# Substitutions in a minibinder against a *Clavibacter michiganensis* dehydrogenase family protein

The starting design is a 65-residue minibinder of three helices, with no well-defined position on its target. That target is a 3-hydroxyacyl-CoA dehydrogenase family protein from *Clavibacter michiganensis*, possibly a single domain of it. All structures and binding outcomes here are computed predictions, with no affinity measurements behind them.

Target sequence: MLPIVMQRERSGYVLNTMLAPFMRAAAELLMGGYADVETIDATWRTATGSPYGPFQIYDAIGLRNSYATARMSADPKVRAWAEYLHENYVRHGRTGIETGEGFYRYPSA

Starting binder sequence: SEFEELERLFEEAKEAAIAYIKAPGDEEAKRKLREIMEKIMELMKKIFKEHGIDLFEYMRRLLFN

Each step modifies the incumbent, the best design up to that point, and is compared with it. Substitutions always refer to the binder.

## The C-terminal segment and helix 2

In step 1, F64Y renders the binder no more or less sticky toward the target in the model. It adds a hydroxyl to an aromatic ring in the C-terminal tail. Neither version settles into a reliable pose, and the starting design stays.

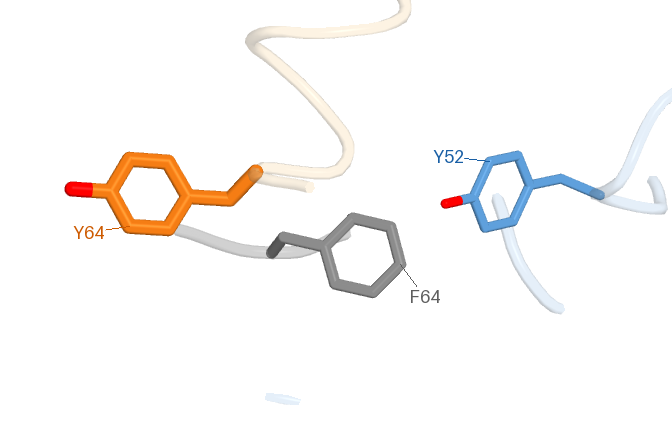
F64Y near target Tyr52, with the old side chain in gray, the new one in orange and target residues in blue. Each close-up shows one of several predicted models, with close polar atoms joined by dashes; the discussion ignores those that don't recur across predictions.

Should the binder carry F64M (step 2), its predicted affinity holds steady. A flexible thioether replaces the same ring, but the placement remains uncertain and the substitution is set aside.

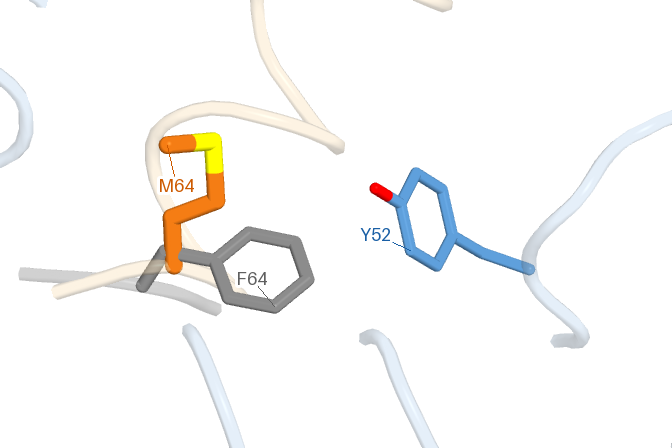
F64M beside target Tyr52.

Once L62F is made in step 3, the modelled interaction stays at the incumbent's level. A larger, aromatic side chain on helix 3 does not resolve the pose, so Leu62 is retained.

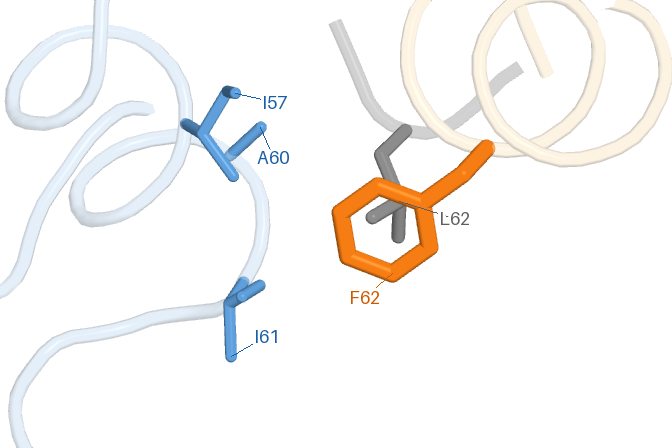
L62F with target Ile57, Ala60 and Ile61.

Under R34Y and M59Q (step 4), predicted binding is worse. The pair removes a positive charge from helix 2 and makes a hydrophobic site on helix 3 polar. With no dependable pose on either side, contacts cannot explain the decline, and both are dropped.

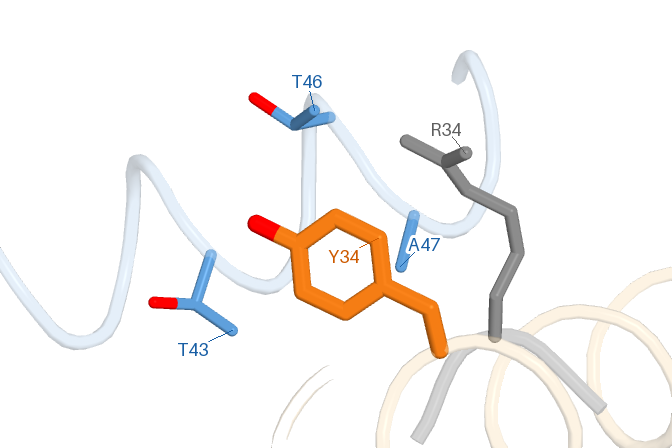
R34Y near target Thr43, Thr46 and Ala47.

In step 5, Y58E renders the binder stickier in the model, and this design becomes the incumbent. A pose now emerges, with Glu58 on helix 3 resting against target Ser11. Binder Lys14 forms a salt bridge with target Glu28, and binder Leu63 lies on target Tyr52 and Ile57. The bulky tyrosine may have hindered this arrangement, although the new contact at position 58 explains little by itself.

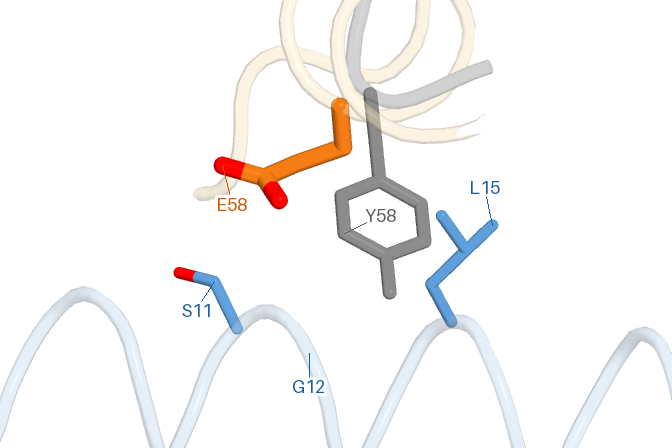
Y58E with target Ser11, Gly12 and Leu15, the earlier binder superimposed on the new pose.

## Helix 1 and its neighbours

Should the binder carry K14E, R61P and L63I (step 6), its expected affinity falls. The pose becomes uncertain, and the set is discarded. Binder Lys14 had lain across target Ala25 and Leu29 while pairing with Glu28, so a glutamate there probably brings repulsion. On helix 3, proline replaces an arginine that only grazes target Arg8 and may distort the backbone, while isoleucine reshapes the contact with target Tyr52 and Ile57. Any of these could contribute.

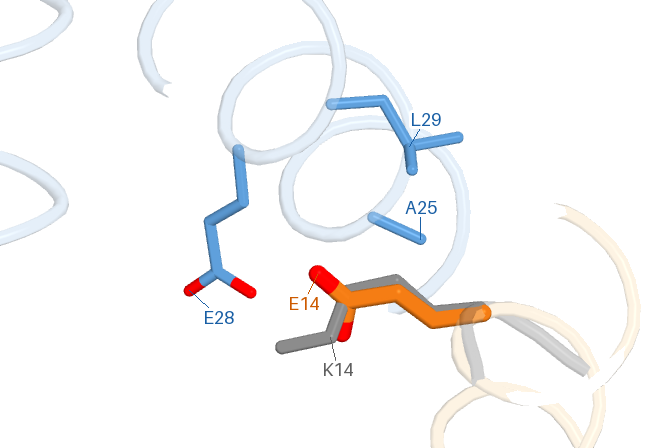
K14E facing target Ala25, Glu28 and Leu29.

Once A29K is made in step 7, the predicted interaction is essentially preserved. Neither side chain at this helix 2 position keeps a contact with the target, which may explain why the charge is tolerated. Binder Ala13 loses its contact with target Trp44 at no evident cost. The incumbent stands.

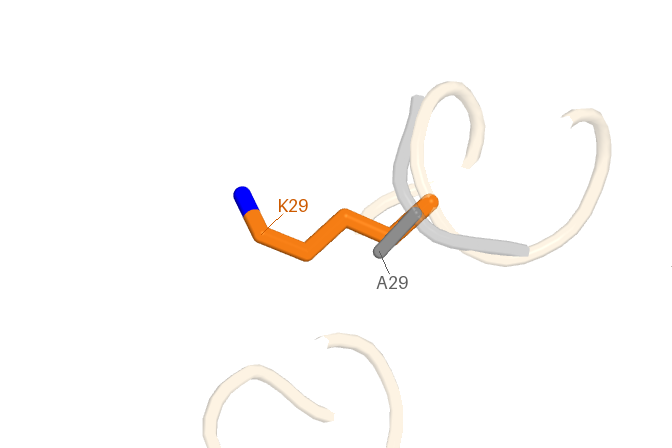
A29K, with no target residue near enough to draw.

Under A13M, K14P and F64H (step 8), computed binding is worse, and the complex loses its defined arrangement. Methionine adds bulk where alanine met target Trp44, and histidine is more polar than the phenylalanine that lay on target Tyr52. Proline removes the salt bridge to target Glu28 and is likely to disrupt helix 1. None is kept. Both designs lacking Lys14 decline, but neither isolates its role.

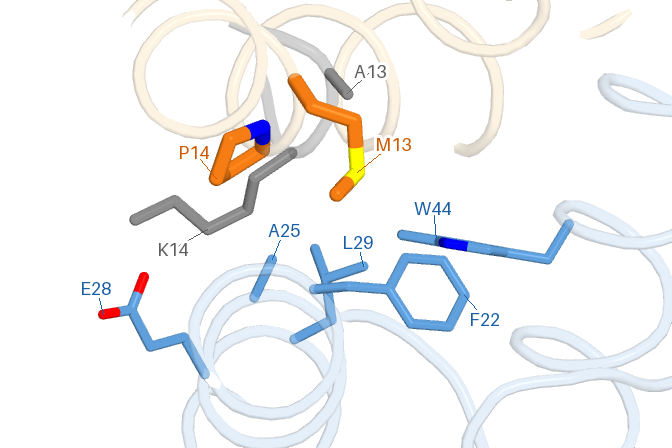
K14P and A13M with target Phe22, Ala25, Glu28, Leu29 and Trp44.

In step 9, Y20L, M41L and F64M render the binder much stickier in the model, and all are carried forward. Leu20 on helix 1 keeps the tyrosine's contact with target Thr43 using a smaller side chain. Position 41 on helix 2 makes no lasting target contact before or after, and Met64 gives up the contact with target Tyr52.

Elsewhere, binder Ile21 gains target Thr43 and binder Lys30 gains target Ala47, while binder Ala13 leaves target Trp44. This suggests that helices 1 and 2 seat more closely at this end. F64M was neutral alone, but in a design without a stable pose, so the credit cannot be divided.

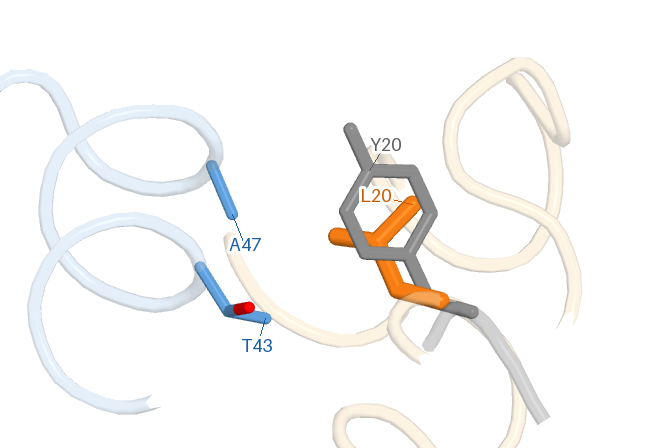
Y20L against target Thr43 and Ala47.

## Helix 2 and the following loop

Should the binder carry F48L, I53V and M59L (step 10), its predicted affinity rises sharply, giving a new incumbent. On helix 2, Phe48 had spanned target Val14, Leu15 and Met18, whereas Leu48 meets only Met18. In the loop, Val53 keeps target Ser11 but loses Val14. On helix 3, Leu59 retains target Leu15 and adds Leu19.

Further away, binder Arg34 gains a hydrogen bond to the backbone of target Thr48. Binder Leu62 bonds through its backbone to target Ser50 and rests on Ile57. Trimming the side chains may allow a better overall fit, though no single substitution can be credited.

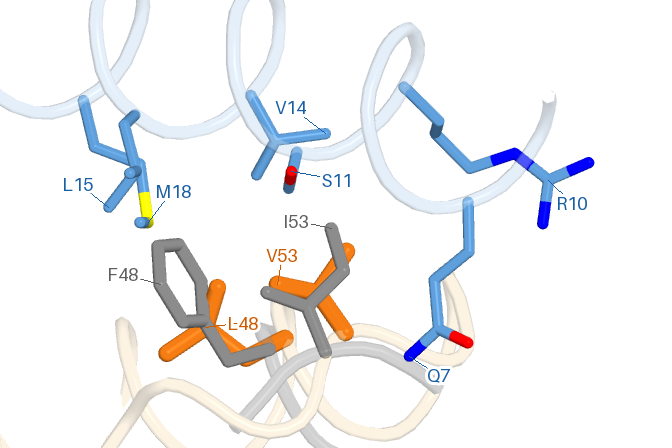
F48L and I53V with target Ser11, Val14, Leu15 and Met18.

Once M37I and I47K are made in step 11, the modelled interaction is severely undermined. No reliable pose remains, and both are rejected. On helix 2, Met37 had reached target Trp44 and Thr48, and Ile47 had covered target Met18. The shorter, branched isoleucine may fit poorly at the first site, while lysine brings charge to a nonpolar contact at the second.

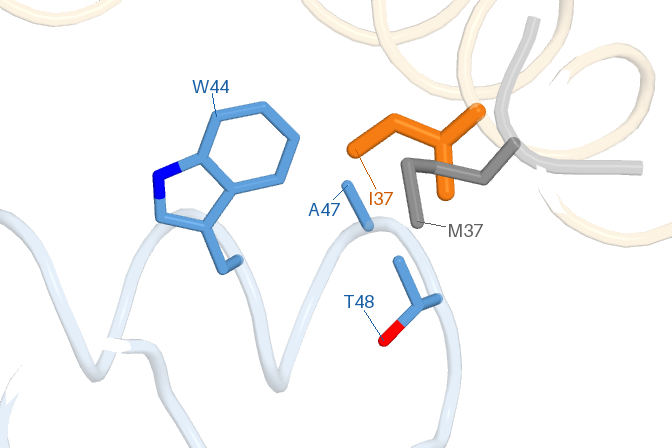
M37I near target Trp44, Ala47 and Thr48.

Under L33M (step 12), predicted binding is far worse and the pose is lost. Leu33 on helix 2 sits against target Trp44 and Ala47, and it stays. Because methionine is also hydrophobic, the site appears to depend on leucine's compact, branched shape.

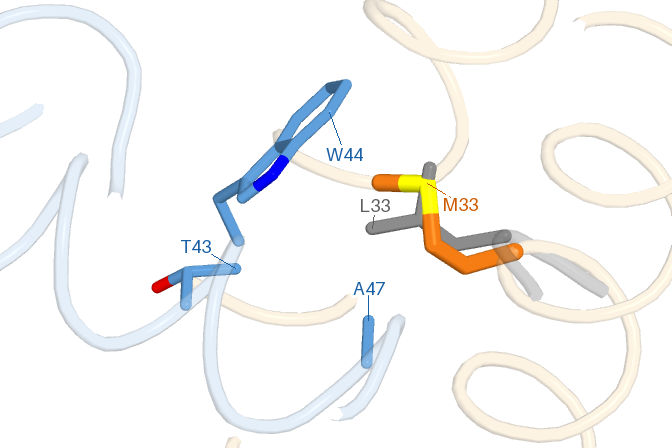
L33M with target Thr43, Trp44 and Ala47.

In step 13, G52I renders the binder far less sticky in the model, leaving its placement uncertain. Gly52, in the loop after helix 2, only brushes target Gln7, so direct contacts do not account for the loss. Glycine can adopt backbone angles that isoleucine disfavors, and the turn may need them. The glycine is retained.

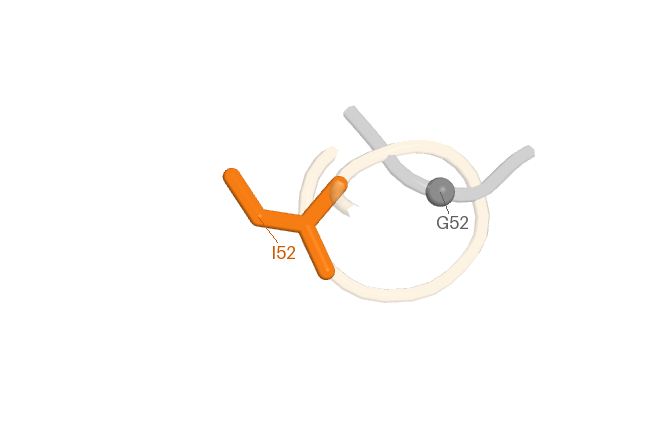
G52I, with no target residue close enough to show.

Should the binder carry E35S and L55Q (step 14), its expected affinity rises, and both enter the incumbent. Position 35 on helix 2 has no persistent target contact as either residue. In the loop, Leu55 had grazed target Ser11, while Gln55 lightly touches Ile4, Gln7, Ser11 and Leu15. Binder Leu59 loses target Leu15. A polar amide may suit this partly polar edge, but such faint contacts do not establish the cause.

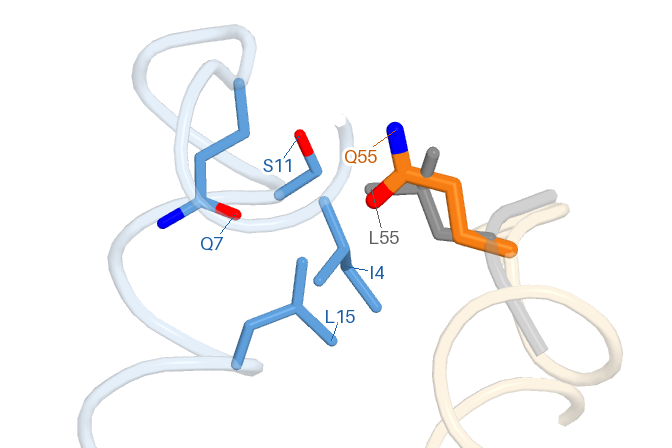
L55Q among target Ile4, Gln7, Ser11 and Leu15.

## The ends of helix 1, and helix 3

Once I21Q is made in step 15, the predicted interaction is undermined. Gln21 on helix 1 touches the same target residues as isoleucine, Ala35 and Thr43. The difference is probably chemical, since an amide pressed against their methyl groups sheds water for little return. Ile21 stays.

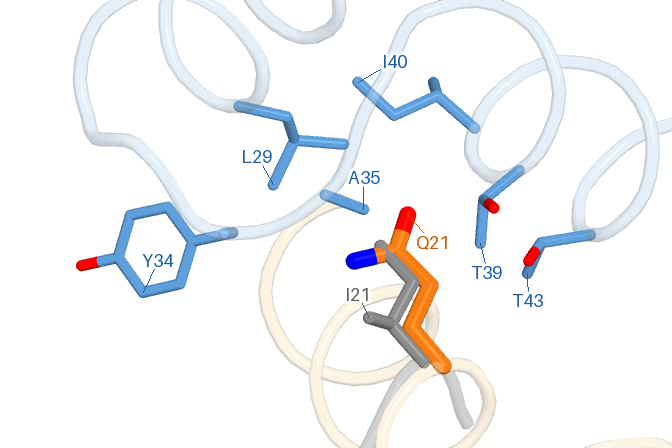
I21Q with target Tyr34, Ala35, Ile40 and Thr43.

Under L59M (step 16), computed binding is about the same. The restored methionine on helix 3 keeps leucine's contact with target Ile4 and adds Leu19, which binder Leu62 also reaches. The extra contacts bring no clear benefit, so the incumbent keeps Leu59.

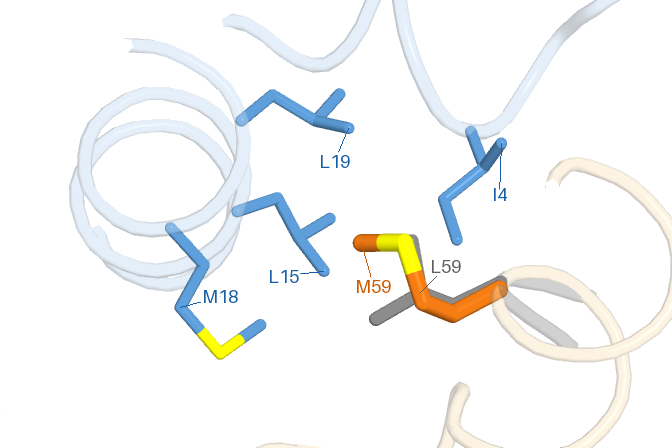
L59M with target Ile4, Leu15, Met18 and Leu19.

In step 17, E7P and L59Y render the binder less sticky in the model, and neither is adopted. Pro7 on helix 1 still touches target Pro21 but loses the glutamate's salt bridge to Arg24. Tyr59 trades target Ile4 for Leu15, Met18 and Leu19, while binder Phe3 loses Met18. The missing salt bridge, strain from proline or crowding by tyrosine could each be responsible.

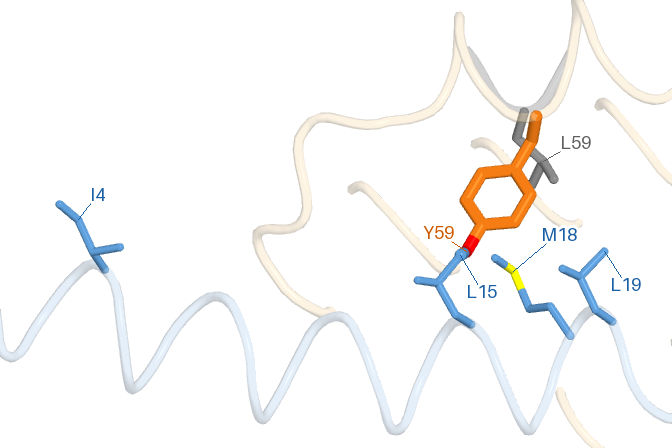
L59Y with target Ile4, Leu15, Met18 and Leu19.

## The resulting interface

The best design overall is that of step 14, carrying Y20L, E35S, M41L, F48L, I53V, L55Q, Y58E, M59L and F64M. It has a well-defined modelled interface and is predicted to bind far better than the starting design.

Final binder sequence: SEFEELERLFEEAKEAAIALIKAPGDEEAKRKLRSIMEKILELMKKILKEHGVDQFEELRRLLMN

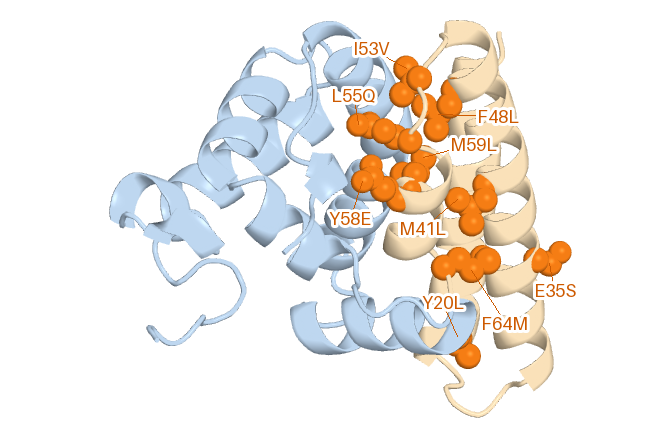
The final complex, with the target in pale blue, the binder in pale orange and side chains that differ from the start as orange spheres.

## What the target wants from a binder

The predictions favor closely fitted hydrophobic side chains along the target's helices. Binder Phe3, Leu6, Met44, Ile47 and Leu48 surround target Met18, while binder Phe10 and Leu63 meet target Phe22. Binder Ala17, Leu33 and Met37 cover target Trp44, with Leu20 and Ile21 on nearby Thr43. Single substitutions support leucine at position 33 and isoleucine at 21, whereas position 59 accepts leucine or methionine beside target Ile4.

The favored designs also keep complementary charges, with binder Glu7 paired to target Arg24 and binder Lys14 to target Glu28. Binder Arg34 and the backbones of Leu63 and Asn65 hydrogen-bond to target Thr48, and the Leu62 backbone bonds to target Ser50. Glutamate is preferred to tyrosine at binder position 58, and the loop favors glycine at 52.

The predictions argue against polar side chains at hydrophobic contacts, reshaping the leucine beside target Trp44, and a branched residue in place of the loop glycine. Helical prolines and broken salt bridges also accompany weaker predicted binding, though only in combined substitutions. Additional contacts alone do not ensure a better design.